# A minibinder for the exodeoxyribonuclease 7 small subunit

The target was the exodeoxyribonuclease 7 small subunit from the Terrabacteria group.

Target sequence: MKEKENNLEQSFLELNEIIKKLESEDVSLEDSFSLYQEGVKLLKSCNDSIDRVEKQLIVLGESKEAYNE

Starting binder: SLVIVKALIERVEALIEKAERRKKSYEEIAEKAKSKVVREIAEEDAEGLEEIVEKLEDALDKLEEIAEKKRRERREVEEEEEEEEEEEEKKKKR

Predicted complex (target, then binder):
């Protein structure tokens, strides 16, 4: 897997900023929902990275002909 | 708000479970692999998944601390309001 360190690190940094904003007592309901949606988008990026790894696993398993010989 | 923080906690927990399950699958491939190339790919991908798990767990810990703080603050406000109402009623009787 090629390094996705910069994209993943940036996603976690942004998630930490969202968490800090949610800790504030002055956050309105509308702002809280907007922060939630931003957080879900960042978590979706993590999910896509996990799915990319899963697809590599499937490809390795499907190449049984090469391994049987 | 507490509801939104709890919703994020649930999503982070689901991702951790998914990543751990995938990591186990790669570890099993690495144990059974006869090819050095296949083993090294599987080990590298398992390490990447472990790093994702560690960062998700760190975010989860922070979210759980915020949720506990907000829950405690809500309980304290409710208790103070109940005590003030009881004192006011007693003063009206006297």
């Amino acid at each position: 897997m090629k390094e996705k360190e910069n994209n993943l690190e940036q996603s976690f940094l942004e998630l930490n900023e969202i968490i800090k904003k949610l800790e504030s007592e002055d956050v309105s309901l509308e702002d809280s929902f907007s922060l939630y949606q931003e957080g879900v988008k960042l978590l979706k990026s993590c999910n896509d990275s996990i799915d990319r790894v899963e697809k590599q696993l499937i490809v390795l398993g499907e190449s049984k002909e090469a391994y049987n010989e | 708000s507490l509801v939104i923080v709890k919703a994020l906690i649930e999503r982070v927990e689901a991702l951790i479970e998914k990543a751990e399950r995938r990591k186990k699958s790669y570890e099993e491939i690495a144990e059974k692999a006869k090819s050095k190339v296949v083993r090294e790919i599987a080990e590298e991908d398992a390490e990447g998944l472990e790093e994702i798990v560690e960062k998700l767990e760190d975010a989860l810990d922070k979210l759980e601390e915020i949720a506990e703080k907000k829950r405690r603050e809500r309980r304290e406000v409710e208790e103070e309001e109940e005590e003030e109402e009881e004192e006011e009623e007693k003063k009206k009787k006297r």

All structures and effects below were computed, and none was confirmed by experiment.

## The inner faces of the binder helices

Relative to the starting design, which served as the reference, the first-helix mutant Val5→Ala, Leu15→Glu, Tyr26→Met, Ile29→Pro was predicted to bind far worse. No reliable complex emerged. Binder Leu15 had rested on target Leu43 and Asn47, and Tyr26 and Ile29 on target Leu57. A buried charge or a helix-breaking proline could have been responsible, but neither was tested alone.

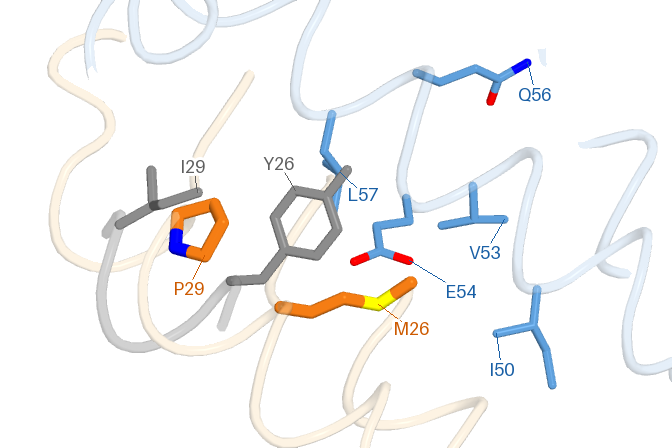
Binder Tyr26→Met and Ile29→Pro near target Val53 and Leu57, with old side chains gray, new ones orange and target residues blue. Throughout, dashed lines are the polar contacts of just the one model drawn; some don't hold up in repeat predictions, and the text doesn't count them.

Together, Leu8→Ala, Ile41→Leu, Leu49→Ile and Ala59→Gln greatly weakened predicted binding. The model again could not place the binder with confidence. Its Leu8 had covered target Tyr36 and Gly39, while Leu49, on the second helix, had met target Ile50 and Val53. Disturbed nonpolar packing was a plausible cause.

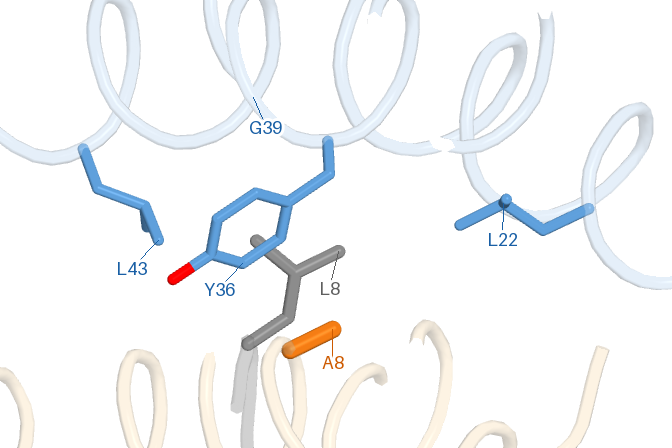
Binder Leu8→Ala near target Tyr36 and Gly39.

## The edges of the interface

With Ile66→Leu, the binder appeared in the model to bind about as tightly. This second-helix side chain stayed against target Glu23 and traded Ile19 for Leu22, apparently an even exchange. The reference was kept.

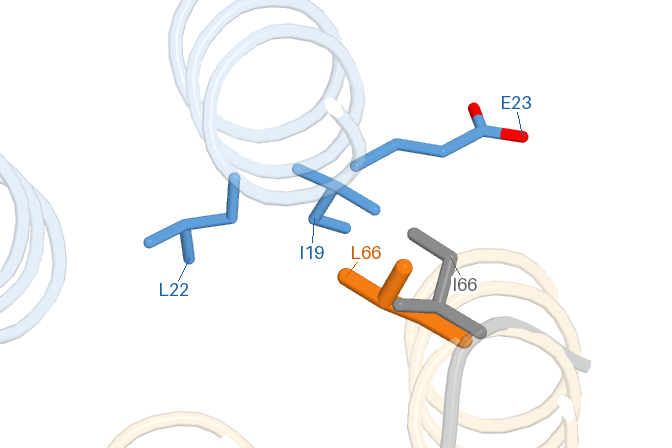
Binder Ile66→Leu with target Ile19, Leu22 and Glu23.

Ile29→Met was predicted to be binding-neutral. Near the end of the binder's first helix, methionine lay against target Leu57 as isoleucine had, suggesting that either nonpolar shape would serve.

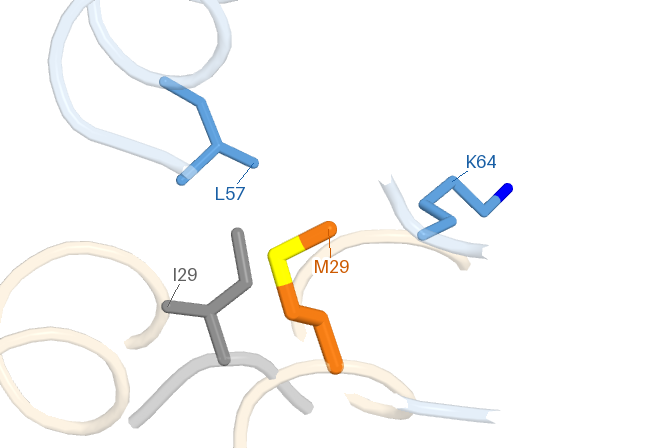
Binder Ile29→Met beside target Leu57.

The modelled Lys55→Leu complex held together about as tightly as the reference. Both side chains leaned from the second helix onto target Phe12, so lysine's hydrocarbon stem may already have supplied what leucine offered.

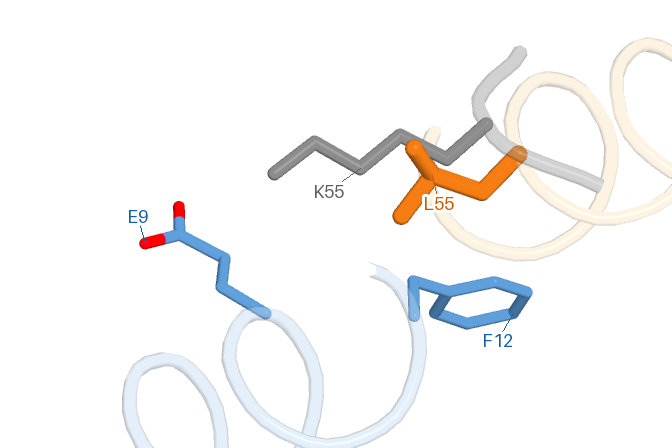
Binder Lys55→Leu with target Glu9 and Phe12.

Relative to the reference, Lys18→Leu was expected to bind worse. Its placement became uncertain. From the first helix, the lysine had hydrogen-bonded to target Asn47, lain against Ile50 and formed a salt bridge with Asp51. Leucine could replace only the nonpolar part, which suggested that the charged tip mattered.

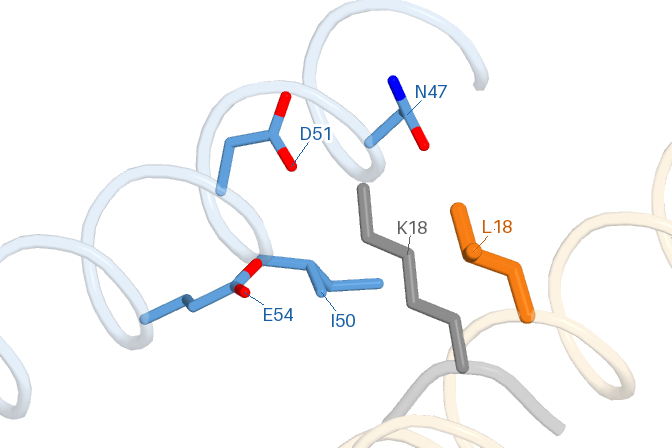
Binder Lys18→Leu near target Asn47, Ile50 and Asp51.

Arg22→Glu left predicted binding about as it was. One turn beyond binder Lys18, it replaced a salt bridge to target Glu54 with a negative charge close to Asp51 and Glu54. New packing on target Ile50 may have compensated, but the contacts did not fully explain this tolerance.

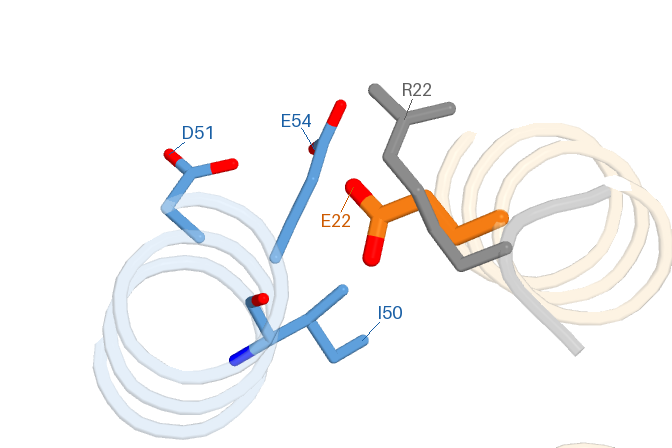
Binder Arg22→Glu with target Ile50, Asp51 and Glu54.

## The nonpolar core and its surroundings

With Leu8→Phe, the binder appeared to bind just as tightly in the prediction. The ring kept target Tyr36 and Gly39 and also reached target Leu15, Ile18, Leu22 and Leu43. The pocket seemed to have spare room, though filling it brought no advantage.

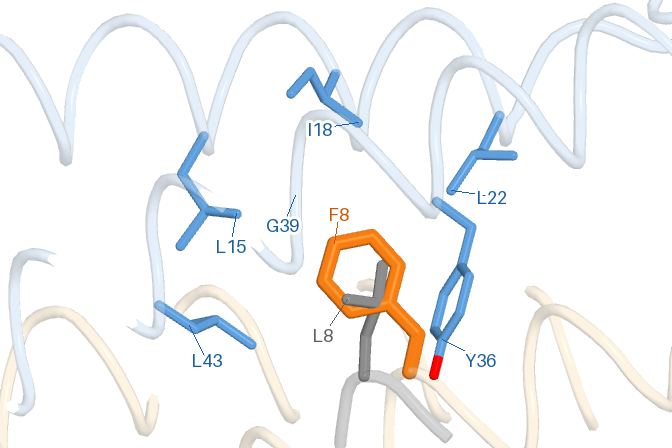
Binder Leu8→Phe among target Leu15, Ile18, Leu22, Tyr36, Gly39 and Leu43.

Ser25→Phe was neutral for computed binding. Neither side chain at this first-helix position touched the target consistently, so the added ring presumably had nothing to bury against.

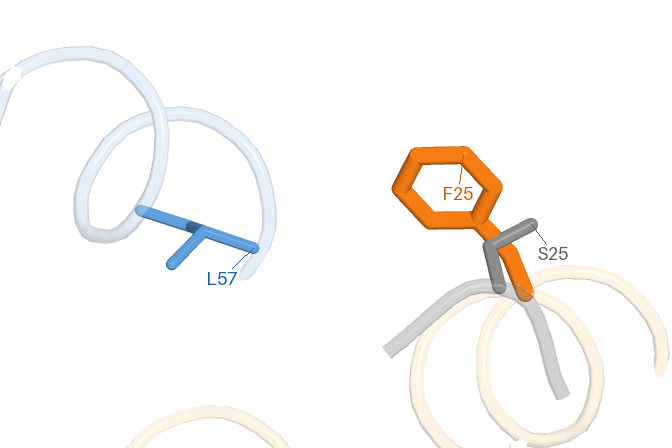
Binder Ser25→Phe, shown with target Leu57.

The Ile41→Leu complex was predicted to be about as tight as the reference. Both isomers only grazed target Leu60 from the second helix. This mutation was therefore unlikely to explain the earlier combined loss by itself.

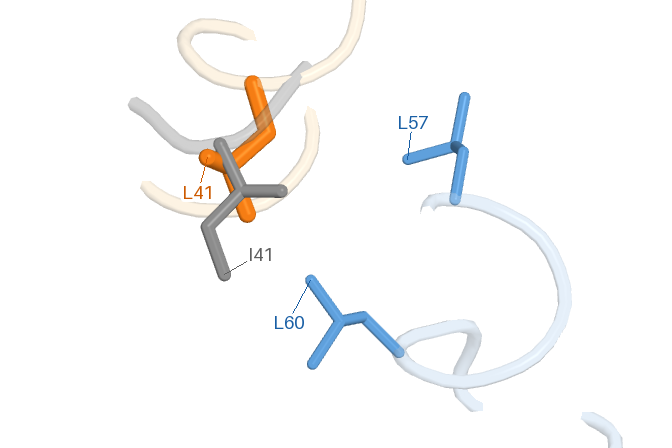
Binder Ile41→Leu near target Leu57 and Leu60.

Relative to the reference, Leu56→Gly was expected to bind about the same. This second-helix position nearly lost touch with target Phe12, but binder Leu15 shifted from target Leu43 to Phe12 and Cys46, perhaps covering the gap.

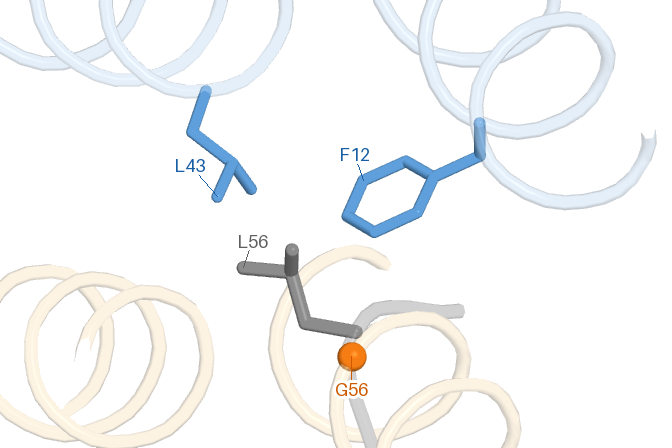
Binder Leu56→Gly with target Phe12 and Leu43.

Combining Ile4→Pro, Leu8→Ala, Glu51→Asn and Ile66→Val sharply weakened predicted binding. No dependable arrangement was found, and the starting design remained the reference. Binder Ile4 and Leu8 had both covered target Tyr36, so changing them may have undone that patch. Any benefit of removing binder Glu51's charge near target Glu5 could not be seen.

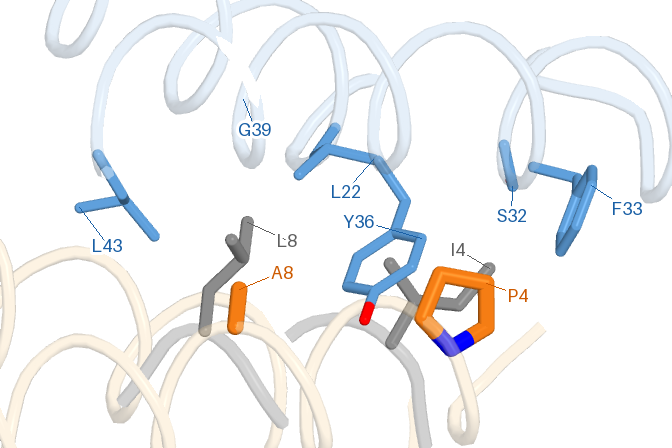
Binder Ile4→Pro and Leu8→Ala near target Ser32, Tyr36 and Gly39.

## Contacts around the target's first helix

With Ile66→Val alone, the binder appeared in the model to bind more tightly, and this mutant became the reference. Valine kept target Glu23 but released Ile19, which binder Lys62 took up, while binder Leu56 reached target Cys46. Since the larger leucine had been neutral here, a shorter side chain may have let the helix settle better.

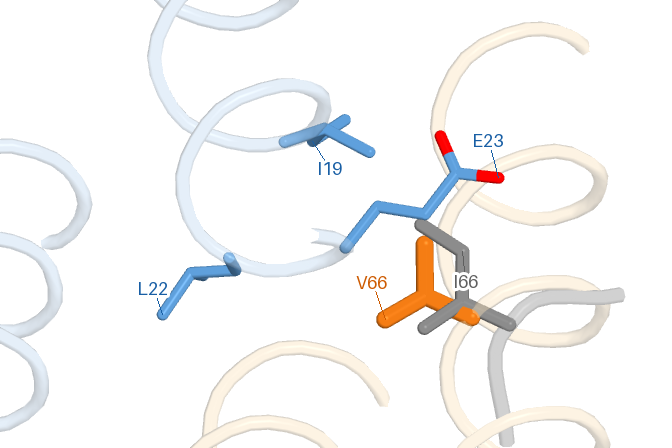
Binder Ile66→Val with target Ile19, Leu22 and Glu23.

The second-helix set Gly48→Tyr, Lys55→Met, Leu56→Ala and Ala59→Ser was a predicted gain for binding and was carried forward. Where glycine had made no steady contact, Tyr48 lay against target Glu5, Leu8 and Val53. Met55 gave up the salt bridge that lysine made to target Glu9 in the reference, but packed along target Leu8, Glu9 and Phe12. Ala56 retained target Phe12, and Ser59 added a hydrogen bond to target Asn16. Broader coverage and the new polar pairing plausibly helped, although no single mutation could be credited.

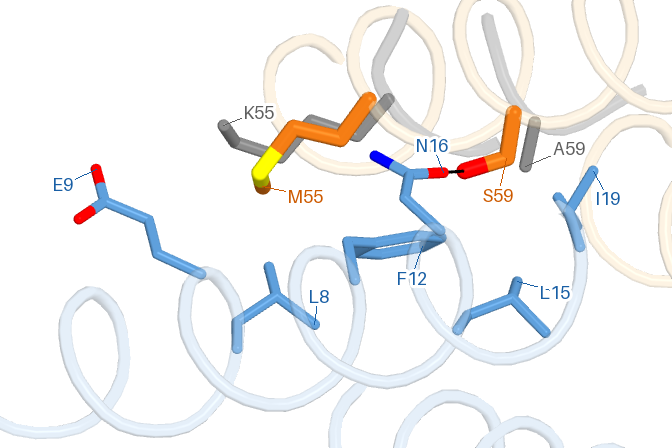
Binder Lys55→Met and Ala59→Ser with target Leu8, Glu9, Phe12 and Asn16.

The modelled Ile4→Ala complex was about as tight as the new reference. Alanine, at the start of the first helix, only brushed target Leu22, Ser32 and Tyr36, where isoleucine had packed. Bulk seemed dispensable there.

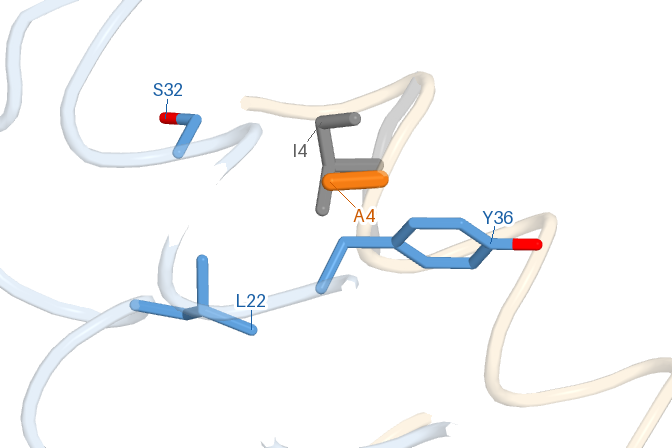
Binder Ile4→Ala near target Leu22, Ser32 and Tyr36.

Relative to the reference, the mutant Leu8→Ala, Ile41→Leu, Ile52→Gln, Met55→Ala was expected to bind far worse. It had no trustworthy placement. Binder Ile52 had bridged target Leu8 and Ile50, and Met55 had covered target Leu8 and Phe12, so nonpolar surface was removed from both binder helices. Every mutant containing Leu8→Ala had lost heavily in the predictions, though always with other mutations present.

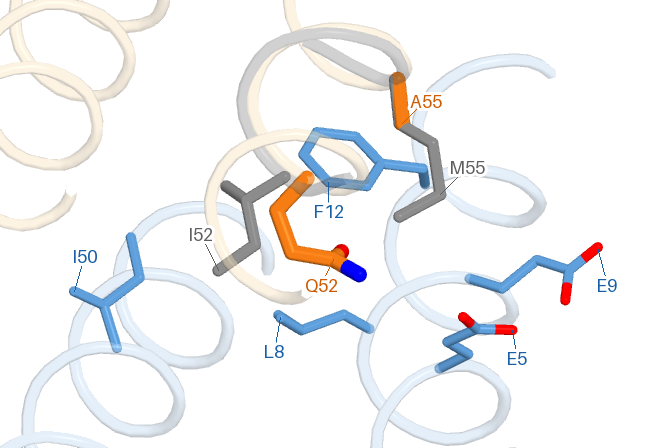
Binder Ile52→Gln and Met55→Ala near target Leu8, Phe12 and Ile50.

## The target's second helix and tail

Together, Ile4→Met, Leu15→Tyr, Glu44→Lys and Asp45→Tyr weakened predicted binding and were not kept. Binder Tyr15 reached target Phe12 and Leu43 but lost Ile50, and Tyr45 added target Leu57 to Val53. Met4 slipped off target Leu22, while Lys44 hardly met the target. Binder Val12, Lys18 and Tyr26 also lost packing, on target Leu43, Ile50 and Val53 respectively. The larger rings may have displaced their neighbours.

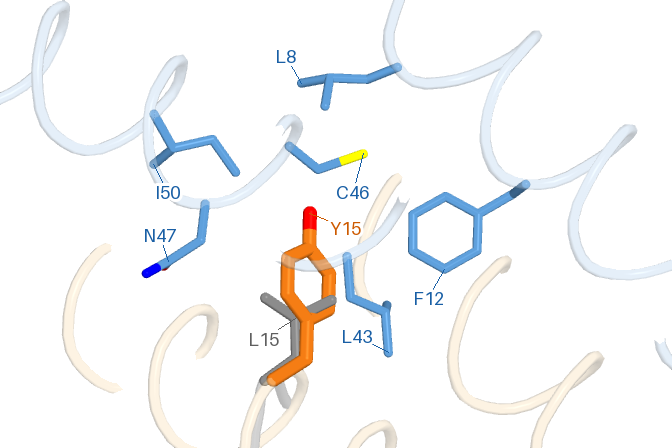
Binder Leu15→Tyr among target Phe12, Leu43, Cys46, Asn47 and Ile50.

With Tyr26→Ala, the binder appeared in the model to bind far more tightly, giving a new reference. The tyrosine had lain across target Val53, Glu54 and Leu57 and hydrogen-bonded to the Glu54 backbone. Alanine kept only Leu57, yet the binder's second helix gained contacts: Val38 with target Leu60, Ile41 with Gln56, and Asp45 with Leu57. Despite its own interactions, the ring had probably propped the two proteins apart.

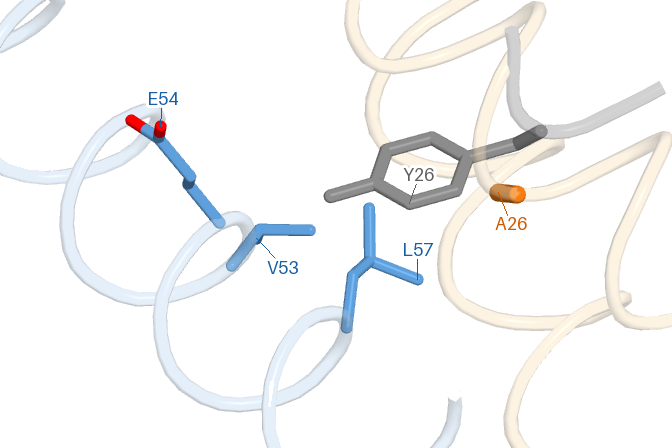
Binder Tyr26→Ala with target Val53, Glu54 and Leu57.

The set Ile4→Phe, Lys32→Pro, Ala33→Gly and Lys34→Arg was predicted to be binding-neutral and was not adopted. Binder Phe4 exchanged target Leu22 for Leu29 while staying on Ser32, Phe33 and Tyr36. Around the binder's loop, Pro32 made no steady contact, and Gly33 formed a backbone hydrogen bond with target Asn68. Arg34 bonded to target Tyr67 and the Leu60 backbone, replacing lysine's backbone bond to target Glu65. These exchanges seemed to offer no net benefit.

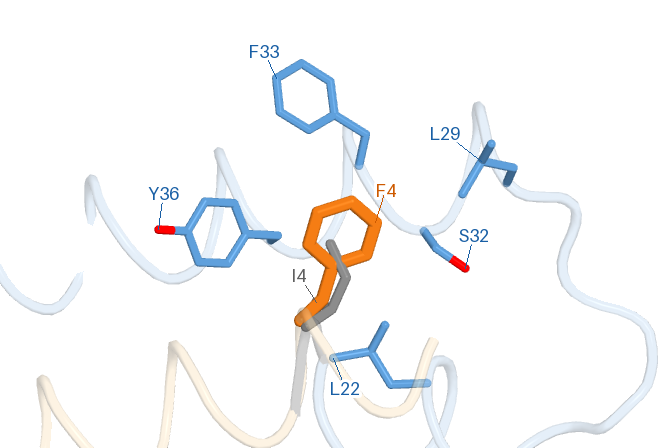
Binder Ile4→Phe with target Leu22, Leu29, Ser32, Phe33 and Tyr36.

## What the target wants from a binder

The best design carried Tyr26→Ala, Gly48→Tyr, Lys55→Met, Leu56→Ala, Ala59→Ser and Ile66→Val. It was predicted to bind far better than the start, with a confidently modelled interface.

Final binder: SLVIVKALIERVEALIEKAERRKKSAEEIAEKAKSKVVREIAEEDAEYLEEIVEMAEDSLDKLEEVAEKKRRERREVEEEEEEEEEEEEKKKKR

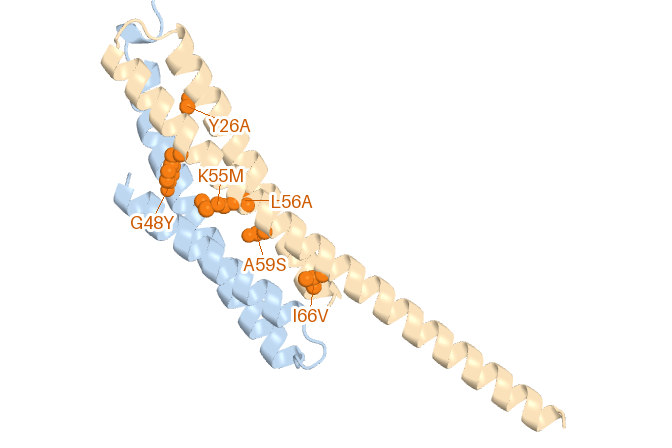
The final complex, with the target pale blue, the binder pale orange and side chains that differ from the start as orange spheres.

The predictions favored a continuous nonpolar face. Binder Leu8, Val12, Leu15, Leu49 and Ile52 covered the target's stripe of Tyr36, Gly39, Leu43, Cys46, Ile50 and Val53, with leucine or phenylalanine serving at binder position 8. As a group, Tyr48, Met55, Ala56 and Ser59 suited the target surface from Glu5 to Asn16. Among the polar contacts, the clearest case was for binder Lys18 beside target Asn47 and Asp51, whereas the charge at binder position 22 could be reversed.

Smaller side chains were favored at two positions: alanine at binder 26, facing target Leu57, and valine at binder 66, facing target Glu23. Extra bulk at binder positions 8 and 25 gained nothing. The predictions argued against making position 18 nonpolar. Less certainly, because these mutations came only in groups, they also argued against helix prolines at 4 or 29, alanine at 8, glutamate or tyrosine at 15, and glutamine at 52.